# Side-chain swaps in a minibinder against a YceI-like protein

The starting design was a helical, 90-residue minibinder set against a helix and neighboring loops of a lipid/polyisoprenoid-binding YceI-like domain-containing protein from Flavobacteriaceae. Every structure here was modeled, and every binding outcome is a prediction from those models rather than a measurement.

Target sequence: MRTTFLTTFLVVVTLTLNAQSTWKLDLGHSSINFAVSHLVISETTGSFDQFDITATTGDNFNDPKFDVTIQTASINTKNSRRDDHLRADDFFGAEKYPNITFRSSSFEKTGEKTFALKGNLTIKGITKEVSFTGKLNGILKNDRGEKAGLKLTTTIDRTVFNVGKPGSASIGEEVEVTINLEMAKS

Starting binder: MTKEELKELIKEIVEEYEKLIAEEKEKLGEDYDISDVRERVAKKYSGREKGEKLARVIMDLLDFGFAPEVKNVDAIPGDLFKFILKASEV

Modelled complex:
Amino acid sequence: MRTTFLTTFLVVVTLTLNAQSTWKLDLGHSSINFAVSHLVISETTGSFDQFDITATTGDNFNDPKFDVTIQTASINTKNSRRDDHLRADDFFGAEKYPNITFRSSSFEKTGEKTFALKGNLTIKGITKEVSFTGKLNGILKNDRGEKAGLKLTTTIDRTVFNVGKPGSASIGEEVEVTINLEMAKS
Amino acid sequence: MTKEELKELIKEIVEEYEKLIAEEKEKLGEDYDISDVRERVAKKYSGREKGEKLARVIMDLLDFGFAPEVKNVDAIPGDLFKFILKASEV
């Protein structure tokens, strides 16, 4: 008669459930902004006004995994003709590709509050690995909960995603992306 | 091509583009897509030397914030006119 297997099994299960929290986006205090040169000396700036971000991480944001969904049609450069063109098939193709997505794949601390975040960015059905430089501005803890402030930046070549034609003299190929996040611990 | 011939061609491109945008928006409503209009205009001018490239440069300027400057072809600022020449390879 062998009754000893039940006690050993309990110890193994507890080692796999450690240290994850889920953080949700505060959209009203967050932004996804971009800048691209045009005519060499000018910049076109804009935002995506509708997006959602979740993060799962260990304590103090020590290993966050980000899951991002952006509504492509929410692009806003404060110029209706330009926004119509950016939504069209030769740019973002927002009707066919309603979402831009990013799923992080690696996180590496680079300093006390700074990090590198890599992941897979999908635009127009094309997936490329991109790197963000990130900063954890801080974590606010009070009786109502915890909020984190983050800033992430990168530069993206729009042409690898077929967003506008390559070799345009009017519109630069490098897009500077700046993301400011407030996220709340669920 | 002379400077005056180029200005007349720019004026033709501006008029054709704005006309087709208005017509296609009214005709297609929610099915309207400006990229289809842009390709039609580019093809219309593809038979002229550098005409397609000029048309694409002019349409970019109209779409990306320089419409007032380009629509008044006789008063295009000198630096913008030099940009048009360089970018279109005219």

The binder's E18, K25, R38 and D63 formed salt bridges along the target's charged stretch from R81 to D90. Just past binder helix 3, F64 sat among target R82, H85, L86, F91 and I171, while binder L61, F66 and F83 gathered around target L39.

## E18L and D60E

Predicted affinity decreased with E18L and D60E. Originally, E18 in helix 1 paired with target R81, and D60 in helix 3 hydrogen-bonded to target S170. The candidate could not be placed reliably, so its new contacts were unknown, and the starting design remained the current lead.

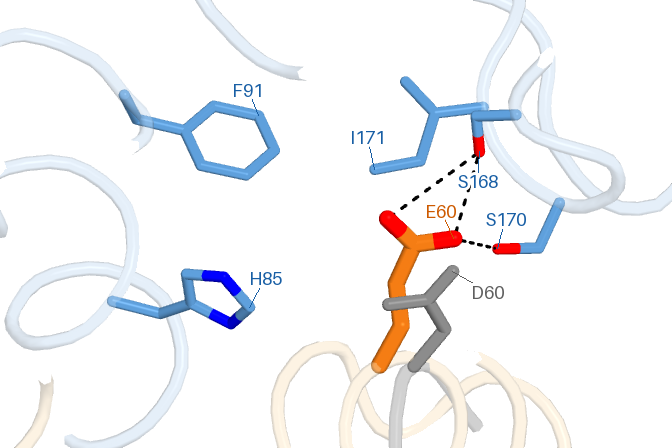
D60E near target H85, S170 and I171, with the old side chain gray, the new one orange and target residues blue. Throughout, dashed lines are the polar contacts of just the one model drawn; some don't hold up in repeat predictions, and the text doesn't count them.

## E18L and K50E

Pairing E18L with K50E was predicted to be deleterious. Leucine could not keep the salt bridge to target R81, while the charge reversal fell on a loop with no stable target contact. No dependable binding arrangement emerged to explain the decline.

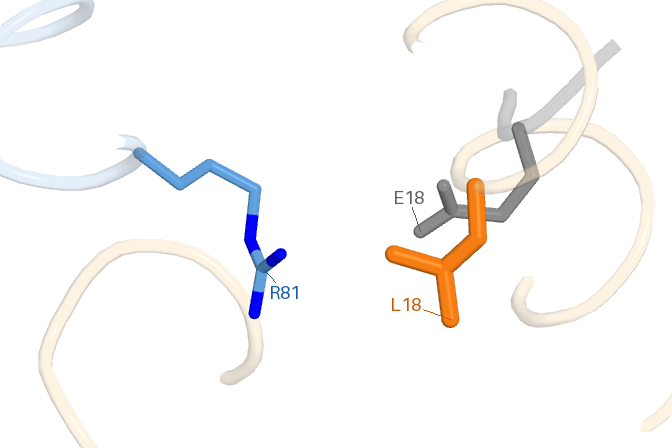
E18L beside target R81.

## F66Y and F83W

Together, F66Y and F83W were predicted to be roughly neutral. The loop tyrosine still touched target H38 and L39 and added a hydrogen bond to S42. In helix 5, tryptophan kept target L39 and A169 and also reached S170. Larger aromatics apparently fitted without net benefit, and neither was kept.

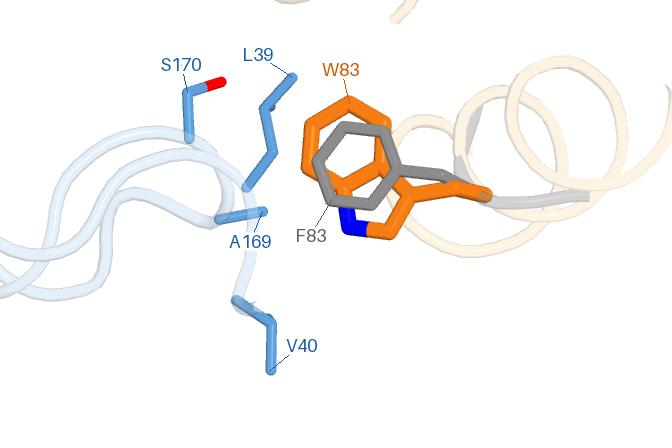
F83W with target L39, V40, A169 and S170.

## L61M and D63V

The L61M and D63V candidate was expected to be a much weaker binder. In helix 3, L61 had touched target L39, and D63 had made a salt bridge to target R81 and a hydrogen bond to H85. Valine can make neither bond, a plausible cause, although the new placement was uncertain and methionine may have contributed.

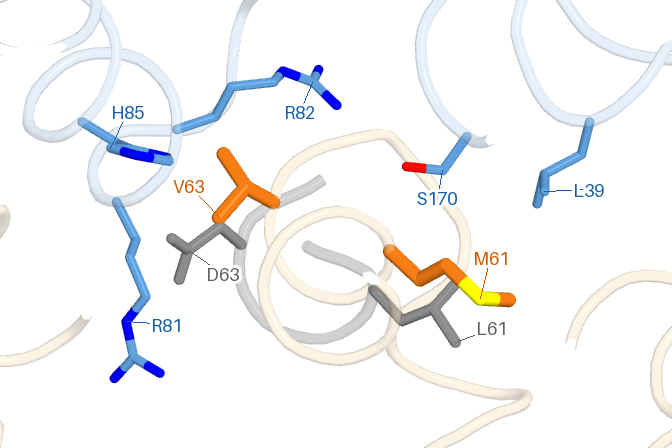
D63V and L61M with target L39, R81 and H85.

## E18K and F83L

Predicted affinity decreased sharply with E18K and F83L. Lysine put a positive charge where glutamate had paired with target R81, and leucine removed the ring lying against target L39 and A169. Repulsion and poorer packing were both possible, but the model gave no trustworthy geometry.

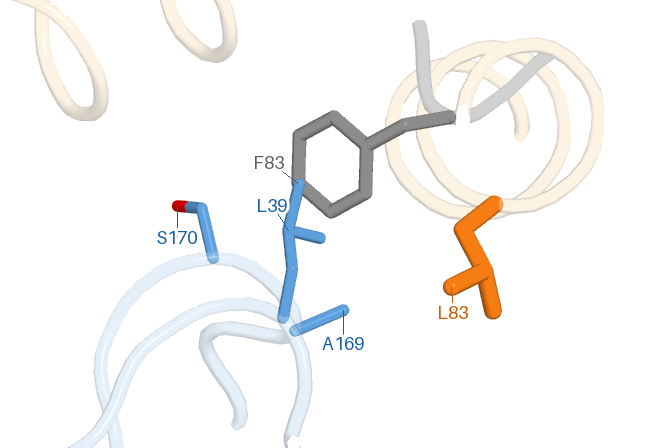
F83L near target L39, A169 and S170.

## I34R and E39D

The helix 2 swaps I34R and E39D were predicted to be strongly deleterious. I34 had rested against target H85, while E39 only grazed target K165. The complex was unresolved, though a long, positive arginine may have been hard to accommodate there.

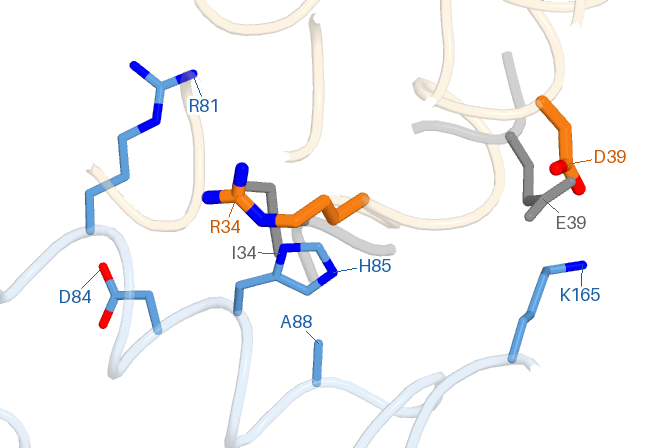
I34R and E39D with target D84, H85 and K165.

## E18L and I34S

With E18L and I34S, predicted affinity increased greatly, and this candidate became the current lead. L18 lay against target R81 in place of the salt bridge. S34 traded isoleucine's contact with target H85 for a hydrogen bond to the D84 backbone, which a small hydroxyl-bearing side chain can approach closely.

Elsewhere, binder L62 gained a backbone hydrogen bond to target R81, and binder D36 no longer sat near the like-charged target D89. Binder D60 lost its hydrogen bond to target S170, and binder L61 its contact with target L39. Since E18L had fared poorly with other partners, serine may have made the difference, but neither swap was tested alone.

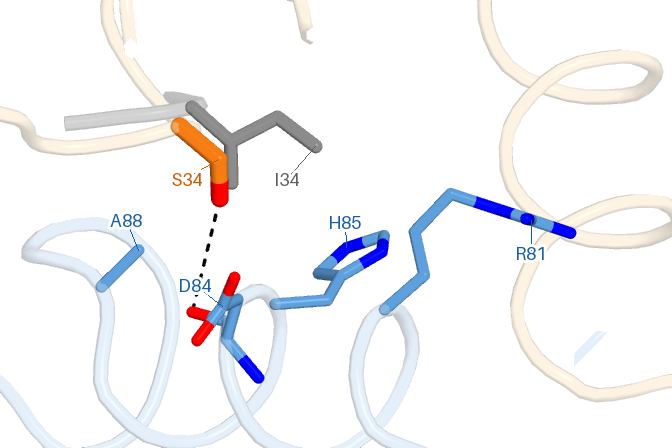
I34S among target R81, D84, H85 and A88.

## R38Y and F64P

Adding R38Y and F64P was expected to give a far weaker binder. R38 in helix 2 had bonded to target H85 and D90, and the backbone of F64 to target R82. No clear docking emerged, but tyrosine lacks arginine's charge, and proline removes the aromatic ring while constraining the backbone.

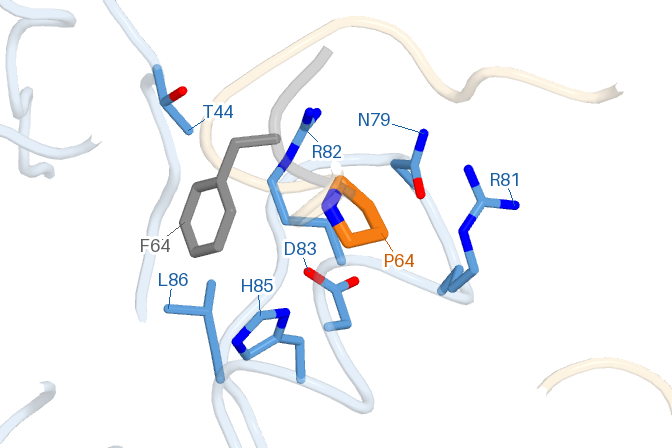
F64P overlaid on the earlier design's pose, near target R82, H85 and L86.

## D31N and Y32F

The loop swaps D31N and Y32F were predicted to be beneficial, and both joined the current lead. F32 settled against target D84, which tyrosine had only brushed. Position 31 made no lasting contact before or after, though removing its charge may have suited this acidic part of the target.

Binder K25 gained a hydrogen bond to target S80, and the backbone hydrogen bond of binder F64 moved from target R82 to H38. Binder F66 shifted from target S170 and I171 to L39. Either swap could have driven the improvement.

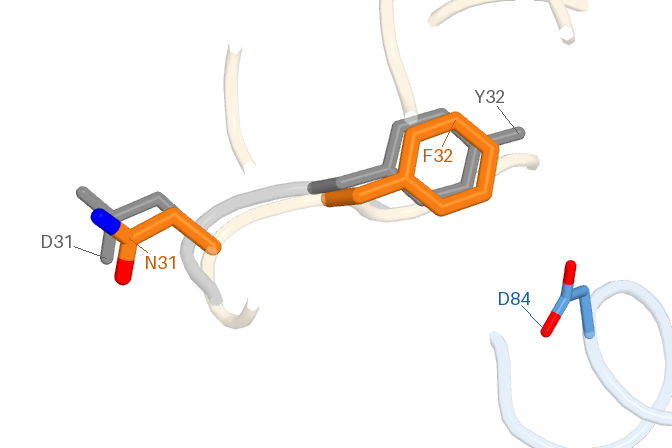
Y32F and D31N with target D84.

## L18F and R38M

Predicted affinity decreased steeply with L18F and R38M. Phenylalanine added bulk where L18 met target R81, and methionine could not reproduce arginine's bonds to target H85 and D90. Losing those bonds was a reasonable explanation, although the binding mode was uncertain.

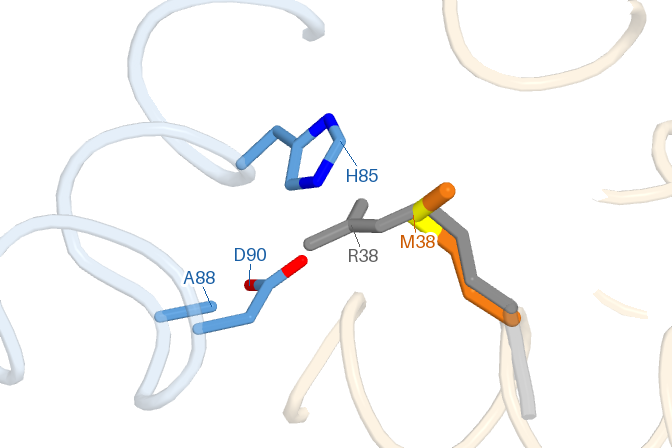
R38M beside target H85, A88 and D90.

## E39N and F64M

E39N with F64M was predicted to be highly deleterious. N39 lost a marginal contact with target K165. M64 still touched target R82, H85 and I171, but exchanged L86 for F91 and returned its backbone hydrogen bond to R82. Binder L18, K25 and D60 also lost contacts, suggesting that flexible methionine may have seated the binder less well than a rigid ring.

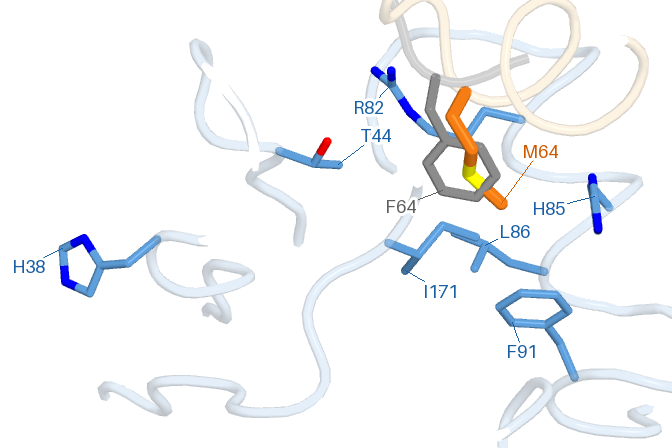
F64M among target H38, R82, H85, L86, F91 and I171.

## D63E and F64T

The candidate carrying D63E and F64T was expected to be a much weaker binder. Glutamate lengthened the side chain linking target R81 and H85, while threonine probably filled little of the space beside target L86 and I171. The new contacts could not be established.

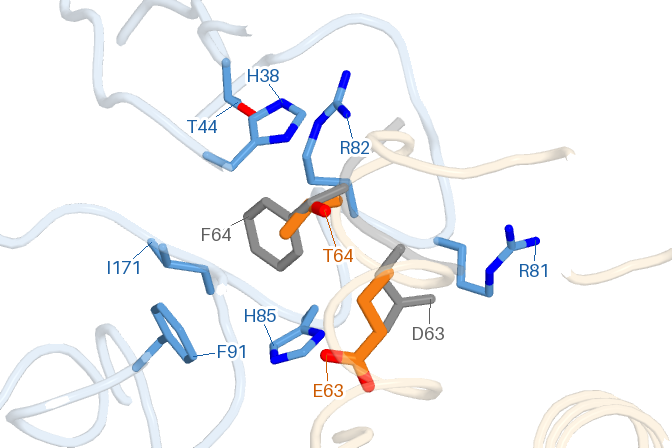
F64T and D63E overlaid on the earlier design's pose, near target R81, H85 and I171.

## E39Y and F64M

Combining E39Y with F64M greatly decreased predicted affinity. Tyrosine replaced a glutamate at the fringe of target K165, and methionine again removed the ring beside target H85 and L86. The placement was unreliable, but both methionine candidates also altered position 39, so F64M alone could not be blamed.

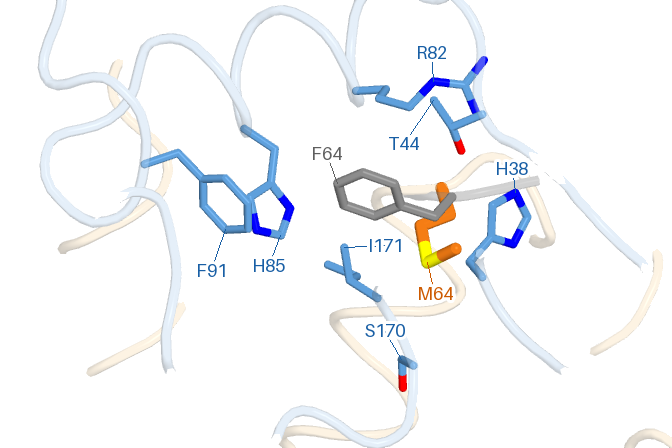
F64M overlaid on the earlier design's pose, near target H38, R82, H85 and I171.

## K25A and L62I

K25A and L62I were predicted to be severely deleterious. Alanine removed the helix 1 amine that bonded to target S80 and D84. Isoleucine, branched close to the backbone, may have disturbed helix 3 where L62 hydrogen-bonded to target R81, though no convincing complex was available to check.

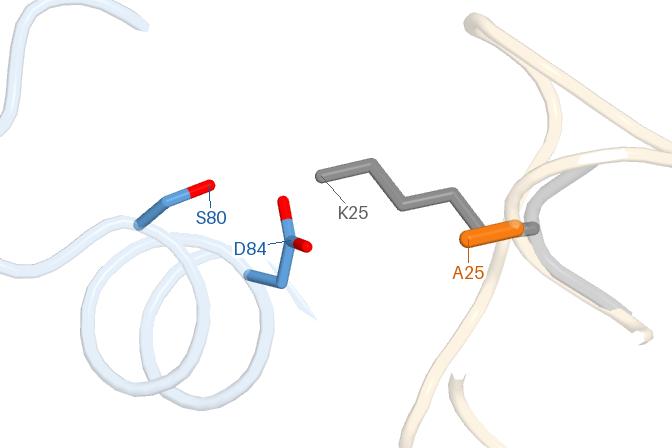
K25A overlaid on the earlier design's pose, beside target S80 and D84.

## S34Y and R38Q

A large decrease in predicted affinity followed S34Y and R38Q. Tyrosine was probably too bulky to copy serine's bond to the target D84 backbone, and neutral glutamine could not form a salt bridge with target D90. Where the candidate sat remained unclear.

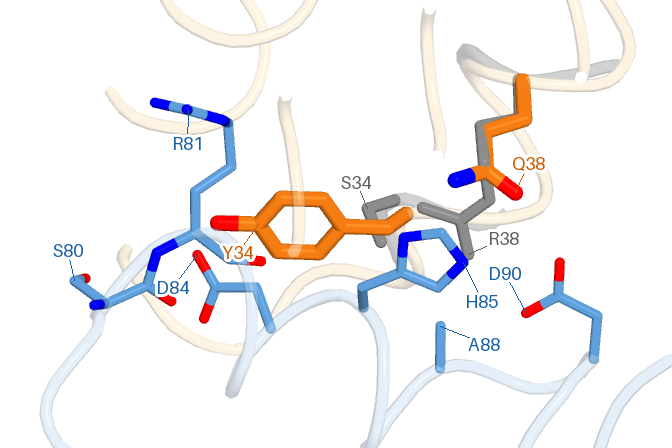
S34Y and R38Q overlaid on the earlier design's pose, near target D84, H85 and D90.

## L62F and F64P

L62F with F64P was expected to make a far weaker binder. The original residues had made backbone hydrogen bonds to target R81 and H38, respectively. The model settled on no credible fit, perhaps because added bulk and a proline distorted the end of helix 3.

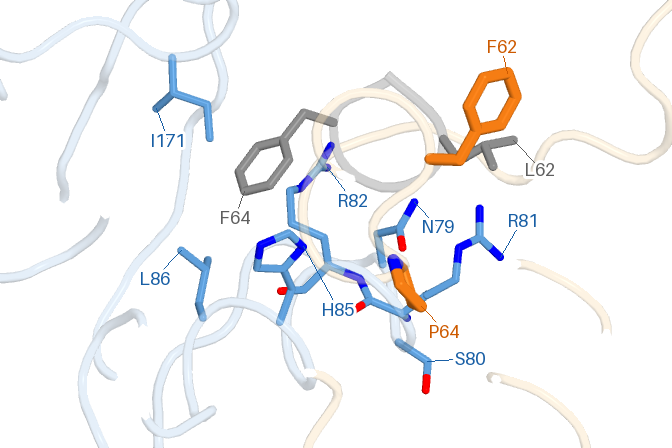
F64P and L62F overlaid on the earlier design's pose, near target R81, R82 and H85.

## K25A and F83L

Predicted affinity decreased with K25A and F83L. A25 lost the bonds to target S80 and D84, while L83 kept target L39 but exchanged A169 for I41. Binder L18, F32 and S34 lost contacts with target R81 and D84, and new ones formed at target K165 and S170. The binder seemingly tilted away from the target helix.

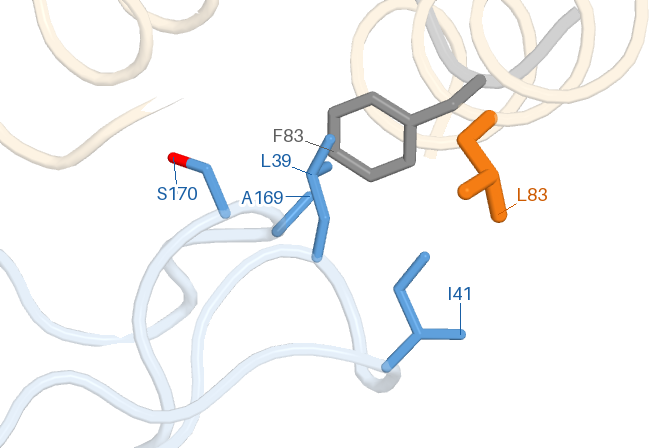
F83L with target L39, I41, A169 and S170.

## V37I and F83K

The swaps V37I and F83K were predicted to be strongly deleterious. Position 37 in helix 2 had no consistent target contact in either form. K83 only skimmed target L39, and binder L18, K25 and F32 lost contacts with the target helix. New contacts at target K165, S170 and I171 did not compensate, and a charged lysine probably suited the nonpolar patch poorly.

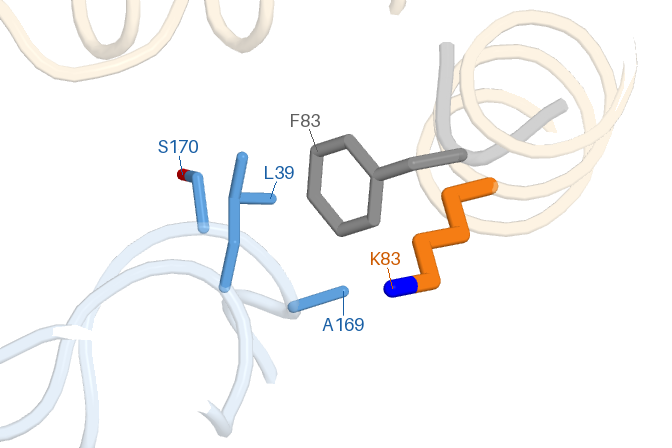
F83K near target L39, A169 and S170.

## The design with E18L, D31N, Y32F and I34S

The best design overall carried E18L, D31N, Y32F and I34S. It was expected to be a much stronger binder than the start, and its interface was modeled with confidence.

Final binder: MTKEELKELIKEIVEEYLKLIAEEKEKLGENFDSSDVRERVAKKYSGREKGEKLARVIMDLLDFGFAPEVKNVDAIPGDLFKFILKASEV

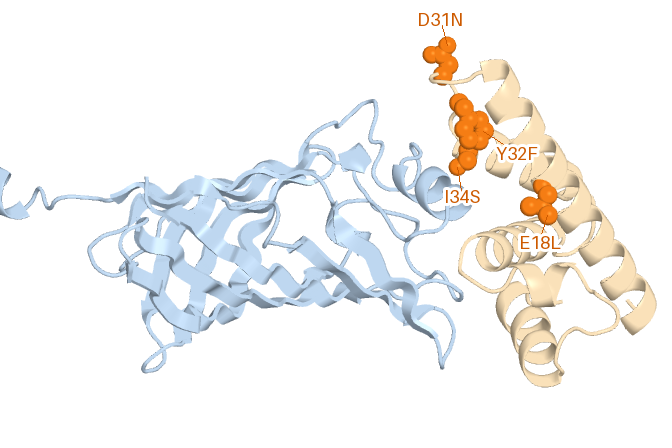
The whole final complex, with the target pale blue, the binder pale orange and side chains that differ from the start as orange spheres.

## What this target wants

The predictions favored a binder seated closely along the target's S80 to D90 stretch. That meant lysine at binder position 25 for target S80 and D84, arginine at 38 for target H85 and D90, and aspartate at 63 for target R81 and H85. They also favored phenylalanine at binder position 64 and aromatics at 66 and 83 around target L39, where tyrosine and tryptophan were tolerated together.

The predicted gains came in pairs: leucine at binder position 18 with a small hydrogen-bonding serine at 34, then neutral asparagine at 31 with phenylalanine at 32. Although no swap was isolated, the predictions argued against bulky residues at 34, removing the charges at 25, 38 or 63, changing L62, and giving up the rings at 64 or 83.